# Editing a nanobody against a bacterial DUF493 domain-containing protein

A glutamate projects from a helix of the target, a bacterial DUF493 domain-containing protein, and the starting nanobody gathers polar side chains around it. Beside it, nonpolar residues line the seam between the helix and the neighbouring strands.

Target sequence: MSGKKEEYFEGLRKKLTEEGGFPKVYLYKFIVPSDNKSLALVESLFGDEAQVSIRTSKTGKYISVSAKEVMLSVDNIIKRYEDALNIEGCVAL

Starting nanobody: QLQLVESGGGLVQAGGSLRLSCTASGSPYNMGWFRQGPGKEREFVASINVSSGRTYYVDSVKGRFTISRDNAKNTLYLQMNSLKSEDTAVYYCAAYEGRSPFGTEHWGKGTRVTVSS

Modelled complex:
Amino acid sequence: MSGKKEEYFEGLRKKLTEEGGFPKVYLYKFIVPSDNKSLALVESLFGDEAQVSIRTSKTGKYISVSAKEVMLSVDNIIKRYEDALNIEGCVAL
Amino acid sequence: QLQLVESGGGLVQAGGSLRLSCTASGSPYNMGWFRQGPGKEREFVASINVSSGRTYYVDSVKGRFTISRDNAKNTLYLQMNSLKSEDTAVYYCAAYEGRSPFGTEHWGKGTRVTVSS
């Protein structure tokens, strides 16, 4: 539902703008299907210096990807989320 | 076409070690190991990004398994130490060719690992 995604990003943008403090370390959490394509695509979102870790779901069907990366701006963070949600089956937490 | 050929599986006693190999015919962006145990769905084990060198492991194998690659031989390895009966599975090499949704996913035919108690 596009309305919920737009509302989520608007809220996130407001929060990040109020917090400020850029450049800063940001923590991303994504859920993707447990296959090599999904992991490769979500991992490719981050720069080489990002700290990326994963955990598998209880059933083994999904991978939770956590990434810490230095982000330069609110727009860069929102762009990361937009790119992530274009990956089939990827959910942002 | 990218081709993946696994080897190194076998029968080993609990506590033992095996090293799996996967030779790739091309230059994939991401490579990894998955496994499918008896009556279970295929699960992620470990992966390595060929460009950045970042490695990832499922929690159950951290400290016991090490993924690595030999650039000269275009070969991916999985060193498996302190093997447990729950590690019994067919191990599949996987690769993703490209950094975009238009890339292709490739799988090997698998190599069987059986860990006896």
């Amino acid at each position: 539902m596009s309305g919920k995604k737009e509302e989520y990003f608007e809220g996130l943008r407001k929060k990040l703008t109020e917090e400020g403090g850029f450049p800063k370390v940001y923590l991303y959490k994504f859920i993707v299907p447990s296959d090599n394509k999904s992991l490769a695509l979500v991992e490719s979102l981050f720069g080489d210096e990002a700290q990326v870790s994963i955990r598998t779901s209880k059933t083994g069907k999904y991978i939770s990807v956590s990434a810490k990366e230095v982000m330069l701006s609110v727009d860069n963070i929102i762009k990361r989320y937009e790119d992530a949600l274009n990956i089939e089956g990827c959910v942002a937490l | 076409q990218l081709q993946l050929v696994e080897s190194g599986g076998g029968l080993v006693q609990a506590g033992g070690s095996l090293r799996l190999s996967c030779t790739a015919s091309g230059s994939p962006y991401n490579m990894g190991w998955f496994r499918q145990g008896p009556g279970k769905e295929r699960e992620f084990v470990a992966s390595i990004n060929v460009s950045s060198g970042r490695t990832y492991y499922v929690d159950s194998v951290k400290g016991r398994f090490t993924i690595s690659r030999d650039n000269a031989k275009n070969t991916l390895y999985l060193q498996m130490n302190s093997l447990k009966s729950e590690d019994t599975a067919v191990y599949y090499c996987a690769a993703y060719e490209g950094r975009s949704p238009f890339g292709t996913e490739h799988w090997g035919k698998g190599t069987r690992v059986t860990v006896s108690s």

All structures and outcomes here are computed predictions, not measurements. Numbering is sequential along each chain and follows no antibody scheme. Every edit is in the nanobody, and each variant is built on and compared with the template, the best design so far.

## Y56→R

Binder Y56, just past CDR2, hydrogen-bonds to that glutamate, target E43, and rests against target V52 and I54. With arginine here, the nanobody is predicted to bind far worse. No reliable complex emerges to inspect. A positive charge might seem to suit E43, but it probably sits badly against the nonpolar strand residues.

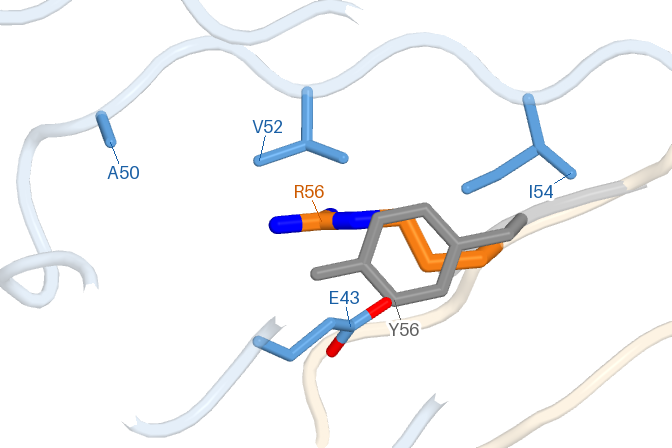
Y56→R near target E43, A50, V52 and I54, with the old side chain gray, the new one orange and target residues blue. Dashes in these pictures mark polar contacts in a single prediction; the text follows the consensus of the predictions, so the two can differ.

## Y96→W + E105→D

In CDR3, Y96 lies against target K37, A40 and L41. Binder E105 hydrogen-bonds to the backbone of target N36 and K37, close to the like charge of D35. The pair comes out behind in the prediction. The binding geometry is uncertain, so the bulkier ring, the shorter acid or both could be responsible.

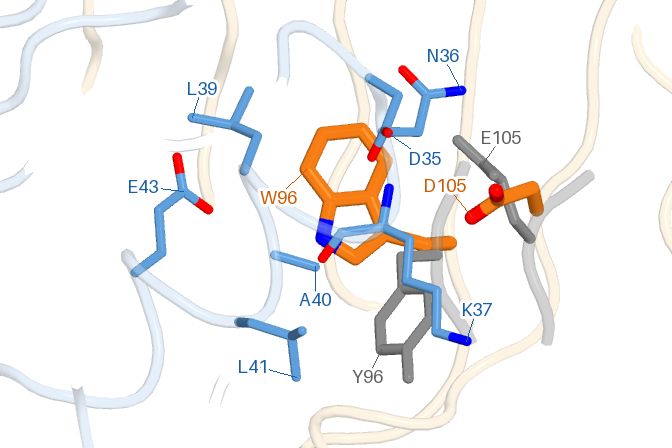
Y96→W + E105→D with target D35, N36, K37, L39, A40, L41 and E43.

## N30→L

N30, in CDR1, hydrogen-bonds to target N36 and touches target A40. The predicted effect of leucine is strongly positive, and this variant becomes the template. L30 meets both L39 and A40 on the target helix, while the backbone of binder A95 picks up a hydrogen bond to N36. Covering this nonpolar patch seems to outweigh the losses, which include a salt bridge from binder E41 to target K61.

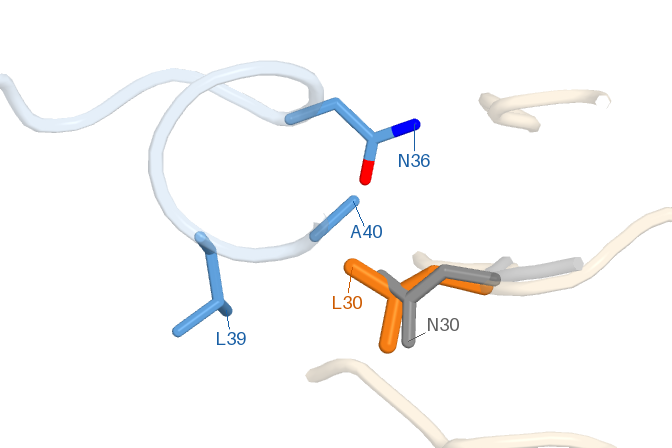
N30→L beside target N36, L39 and A40.

## A95→L

A95, at the base of CDR3, bonds to target N36 through its backbone. Leucine leaves predicted binding about the same, and the template keeps alanine. L95 only grazes N36, so the extra bulk apparently finds little to cover.

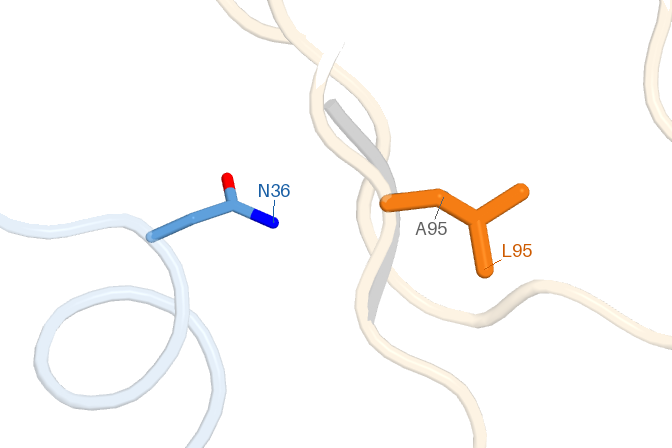
A95→L beside target N36.

## L30→V + Y96→F

Binder L30 covers target L39 and A40, and binder Y96 lies on target K37, A40 and L41. Shortening one and removing the hydroxyl from the other puts the variant far behind in the prediction. It has no dependable placement on the target. Valine may fall short of L39, but the two edits cannot be separated.

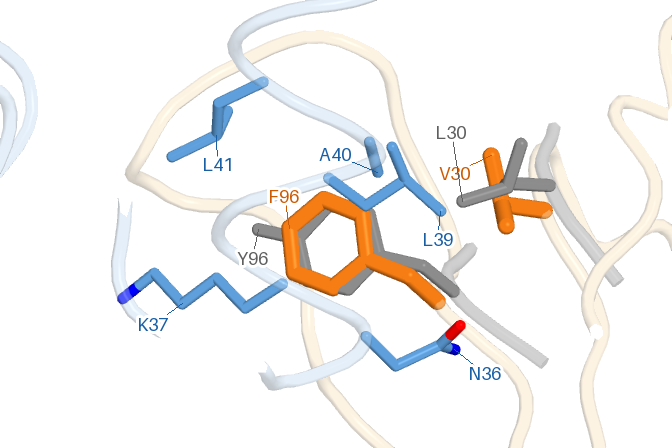
L30→V + Y96→F with target N36, K37, L39, A40 and L41.

## L30→S

Serine replaces the leucine that sits against target L39 and A40. This variant is predicted to bind worse. S30 hydrogen-bonds to target N36 through both side chain and backbone but gives up the packing. As with the original asparagine, polar bonding seems to be worth less here than nonpolar contact.

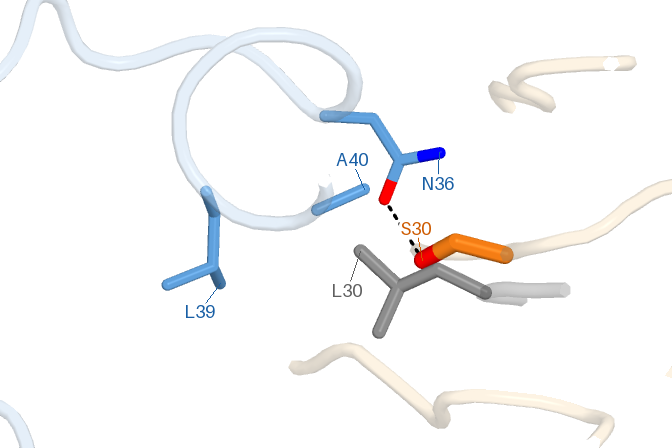
L30→S near target N36, L39 and A40.

## R99→L

R99, in CDR3, hydrogen-bonds to the backbone of target S44 at the end of the helix. Leucine has a large negative predicted effect. It merely brushes target L41 and S44, and binder P101 loses contact with L41. Helix ends expose backbone carbonyls, which likely suit a long, positive hydrogen-bond donor.

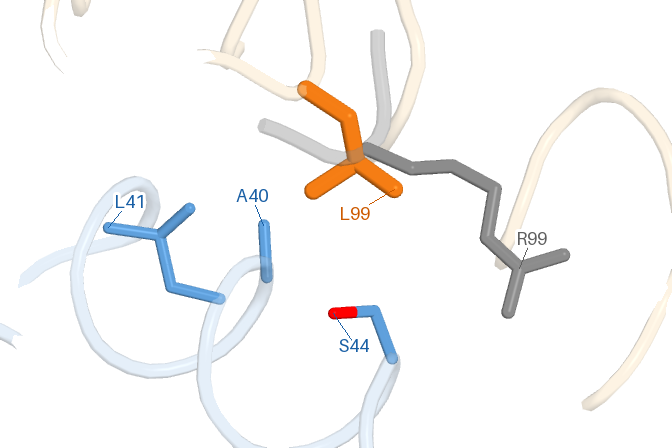
R99→L with target A40, L41 and S44.

## E105→L

In this template, binder E105 simply leans on target K37. The leucine variant is predicted to bind far worse and yields no trustworthy complex. That modest contact does not explain so large a loss. An acid may be favored near the lysine and the exposed backbone amides at the start of the helix.

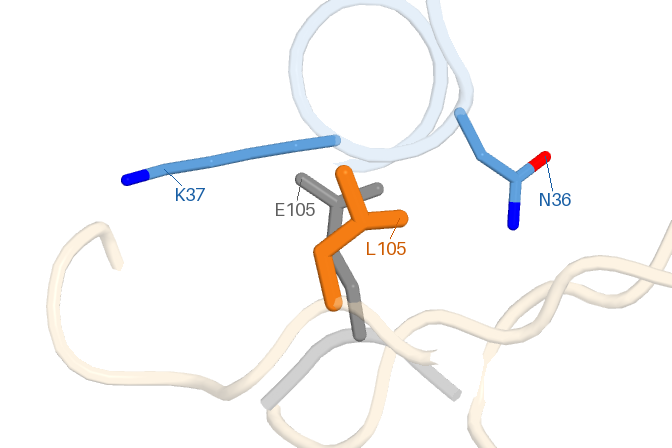
E105→L beside target N36 and K37.

## P101→E

P101, in CDR3, touches target L41 and bonds through its backbone to target K37. The prediction is essentially unchanged with glutamate, so proline stays. E101 keeps the backbone bond, though the L41 contact and the bond from binder R99 to target S44 disappear. The main chain may matter more than the side chain here.

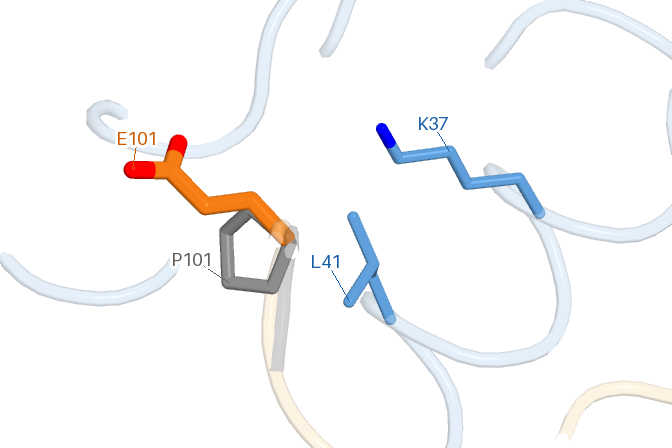
P101→E near target K37 and L41.

## Y56→L

Binder Y56 hydrogen-bonds to target E43 and lies along the target strand from V52 to I54. Leucine comes out ahead in the prediction and enters the template. It gives up the E43 bond, keeps V52 and I54, and adds target L39. This suggests that the seam between helix and strand rewards hydrophobic packing more than a polar tip.

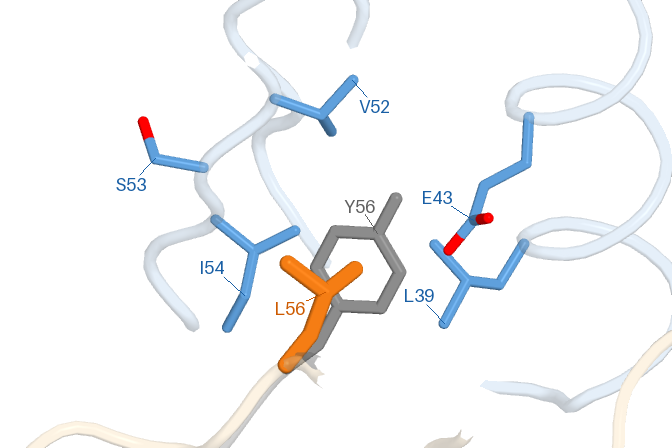
Y56→L with target L39, E43, V52, S53 and I54.

## L30→I

Binder L30 now has a backbone bond to target N36 as well as its contacts with L39 and A40. For its isomer isoleucine, the predicted effect is negative. I30 touches target A40 and E43, and neither it nor binder L56 reaches L39. Branching next to the backbone probably fits this spot less well, so shape counts alongside hydrophobicity.

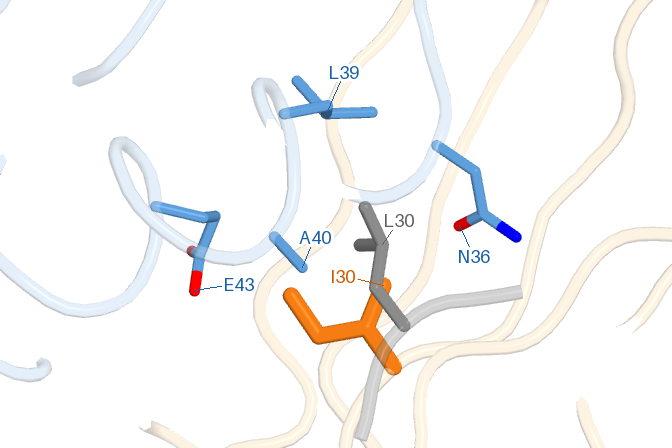
L30→I near target N36, L39, A40 and E43.

## S52→D

S52, in CDR2, rests against D48 in a target loop. Aspartate comes out far behind in the prediction. The edit places two carboxylates close together, and their repulsion is the likely cause.

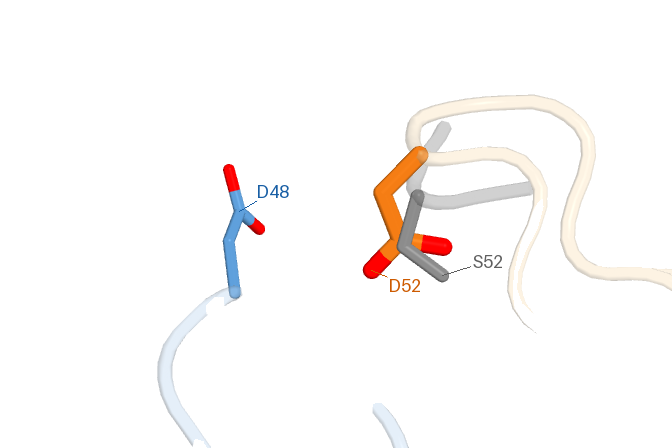
S52→D beside target D48.

## G32→S

G32, on the strand after CDR1, makes only faint contact with target N36. Serine is neutral in the prediction and is not carried forward. It forms a hydrogen bond to N36, but binder L30 and E105 lose theirs to the same residue, so gain and loss may cancel.

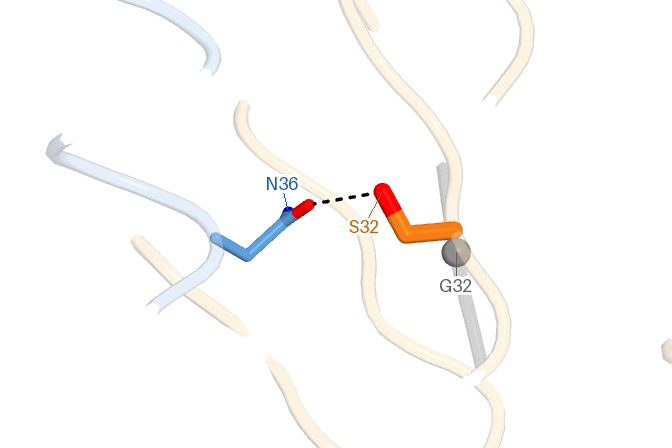
G32→S beside target N36.

## Y96→V

The ring of binder Y96 spans target K37, A40 and L41. With valine, the nanobody is predicted to bind worse. V96 reaches only target N36 and K37. It appears too short to cover the next turn of the helix, and new contacts from binder P101 to target A40 and S44 do not make up the difference.

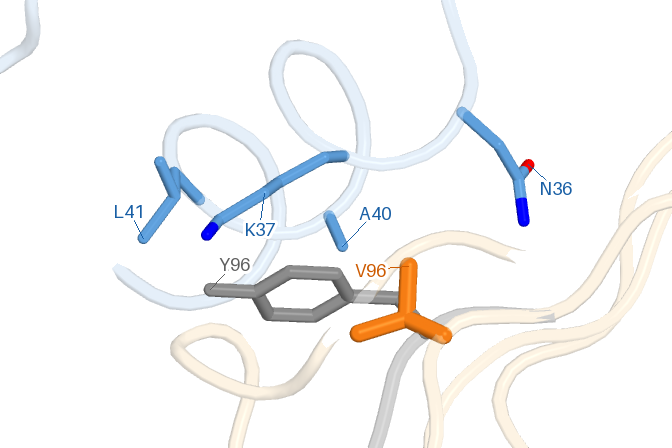
Y96→V with target N36, K37, A40 and L41.

## Y29→R

Y29, in CDR1, touches target A40 and S44 and hydrogen-bonds to the S44 backbone. Arginine comes out level in the prediction, and the template keeps tyrosine. R29 hardly reaches S44, while binder L30, N49 and R54 gain contacts with target E43. These neighbours may compensate for the lost ring.

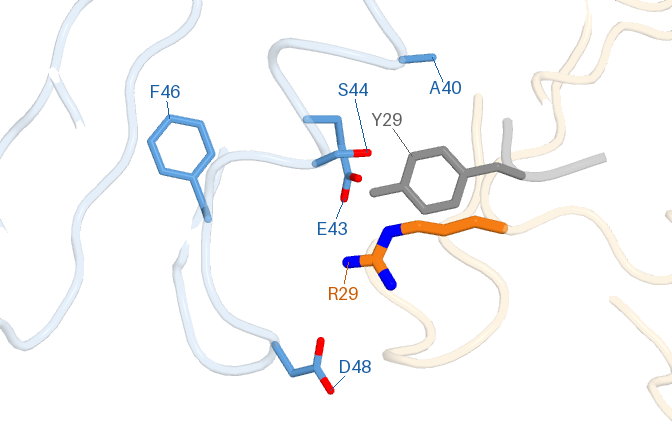
Y29→R near target A40, E43, S44, F46 and D48.

## L56→W + A94→G

Binder L56 contacts target L39, V52 and I54, and binder A94, at the foot of CDR3, touches target N36. This variant is predicted to bind better, and both edits enter the template. W56 keeps leucine's partners and adds target V42, E43, F46 and V65, whereas G94 scarcely meets N36. The broad indole plausibly fills the seam more completely, although this variant alone cannot divide the credit.

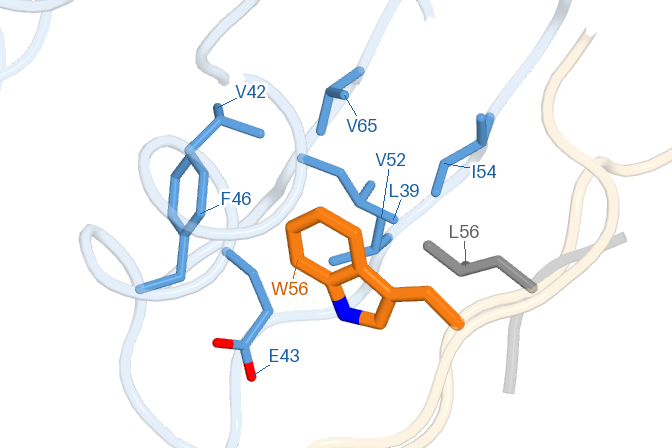
L56→W among target L39, V42, E43, F46, V52, I54 and V65.

## L30→P + R54→F

Binder L30 lies against target L39, A40 and E43. R54, in CDR2, forms a salt bridge with target E43 and hydrogen-bonds to the target backbone at E43, F46 and G47. Together the edits have a strongly negative predicted effect, and no credible complex results. Phenylalanine cannot make arginine's polar bonds, and proline may distort CDR1, so either could account for it.

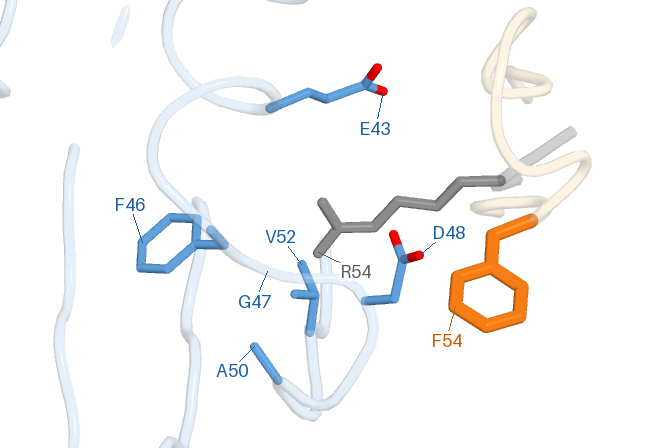
R54→F with target E43, F46, G47, D48, A50 and V52.

## P101→D

Binder P101 still touches target L41 and makes its backbone bond to target K37. Aspartate makes no appreciable difference to predicted binding and is not adopted. D101 keeps the backbone bond and trades the L41 contact for a salt bridge with K37. Exposed salt bridges often yield little because water competes for both charges, which may apply here.

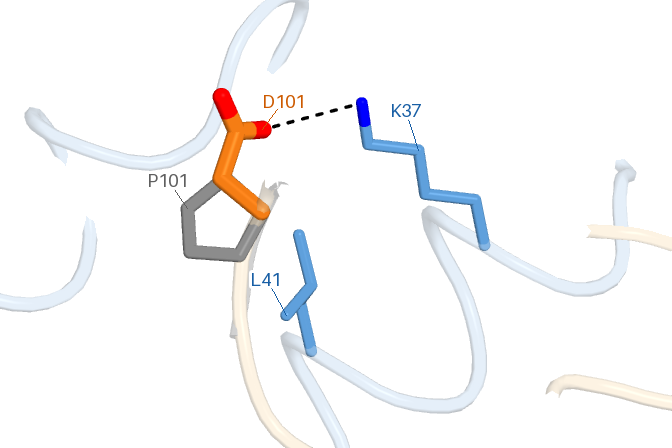
P101→D near target K37 and L41.

## W56→Y

Tyrosine returns in place of binder W56, which contacts target L39, V42, E43, F46, V52, I54 and V65. The variant falls far behind in the prediction. Y56 regains its hydrogen bond to E43 but otherwise touches only V52 and I54, and binder R54 loses its salt bridge to E43. Because G94 stays in place, this comparison isolates position 56 and supports the idea that filling the seam is worth more than the hydroxyl bond.

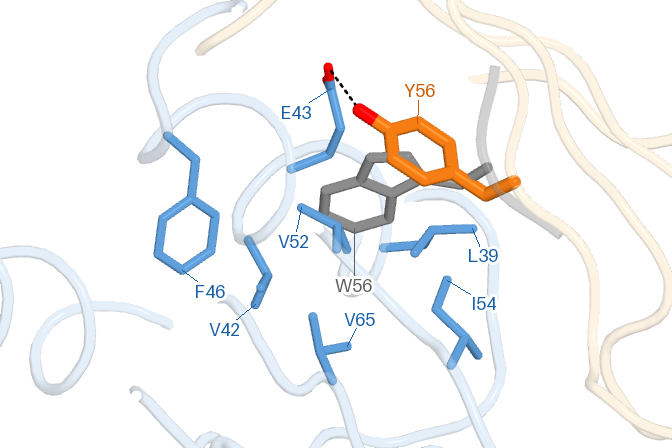
W56→Y among target L39, V42, E43, F46, V52, I54 and V65.

## N30→L + Y56→W + A94→G

The best design overall carries these three edits and is predicted to bind far better than the start, with a confidently modelled interface.

Final nanobody: QLQLVESGGGLVQAGGSLRLSCTASGSPYLMGWFRQGPGKEREFVASINVSSGRTWYVDSVKGRFTISRDNAKNTLYLQMNSLKSEDTAVYYCGAYEGRSPFGTEHWGKGTRVTVSS

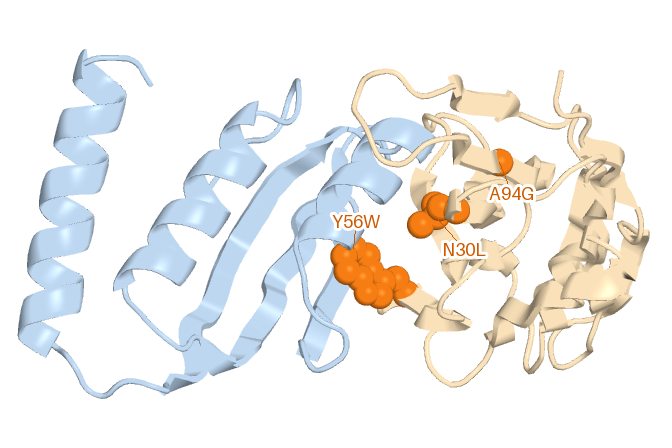
The whole final complex, with the target pale blue, the binder pale orange and the side chains that differ from the start as orange spheres.

## What this target wants from a binder

The predictions favor well-shaped nonpolar contact around target L39. At binder position 56, tryptophan spans the seam between helix and strands, leucine also outranks tyrosine, and arginine fares poorly. At binder position 30, leucine covers target L39 and A40 and is preferred to asparagine, serine and even isoleucine. At binder position 96, tyrosine covers the helix better than the short valine.

Around this core, the predictions favor keeping binder R99 and E105, since leucine at either is costly. Binder R54 engages target E43 and the loop beyond it and looks worth keeping, though it is never edited alone. Binder positions 29, 32, 95 and 101 tolerate the substitutions tried without gaining from them, and the separate effect of G94 is unknown.

The models argue against placing an acid next to target D48, and against giving up packing at binder positions 30 or 56 for a hydrogen bond.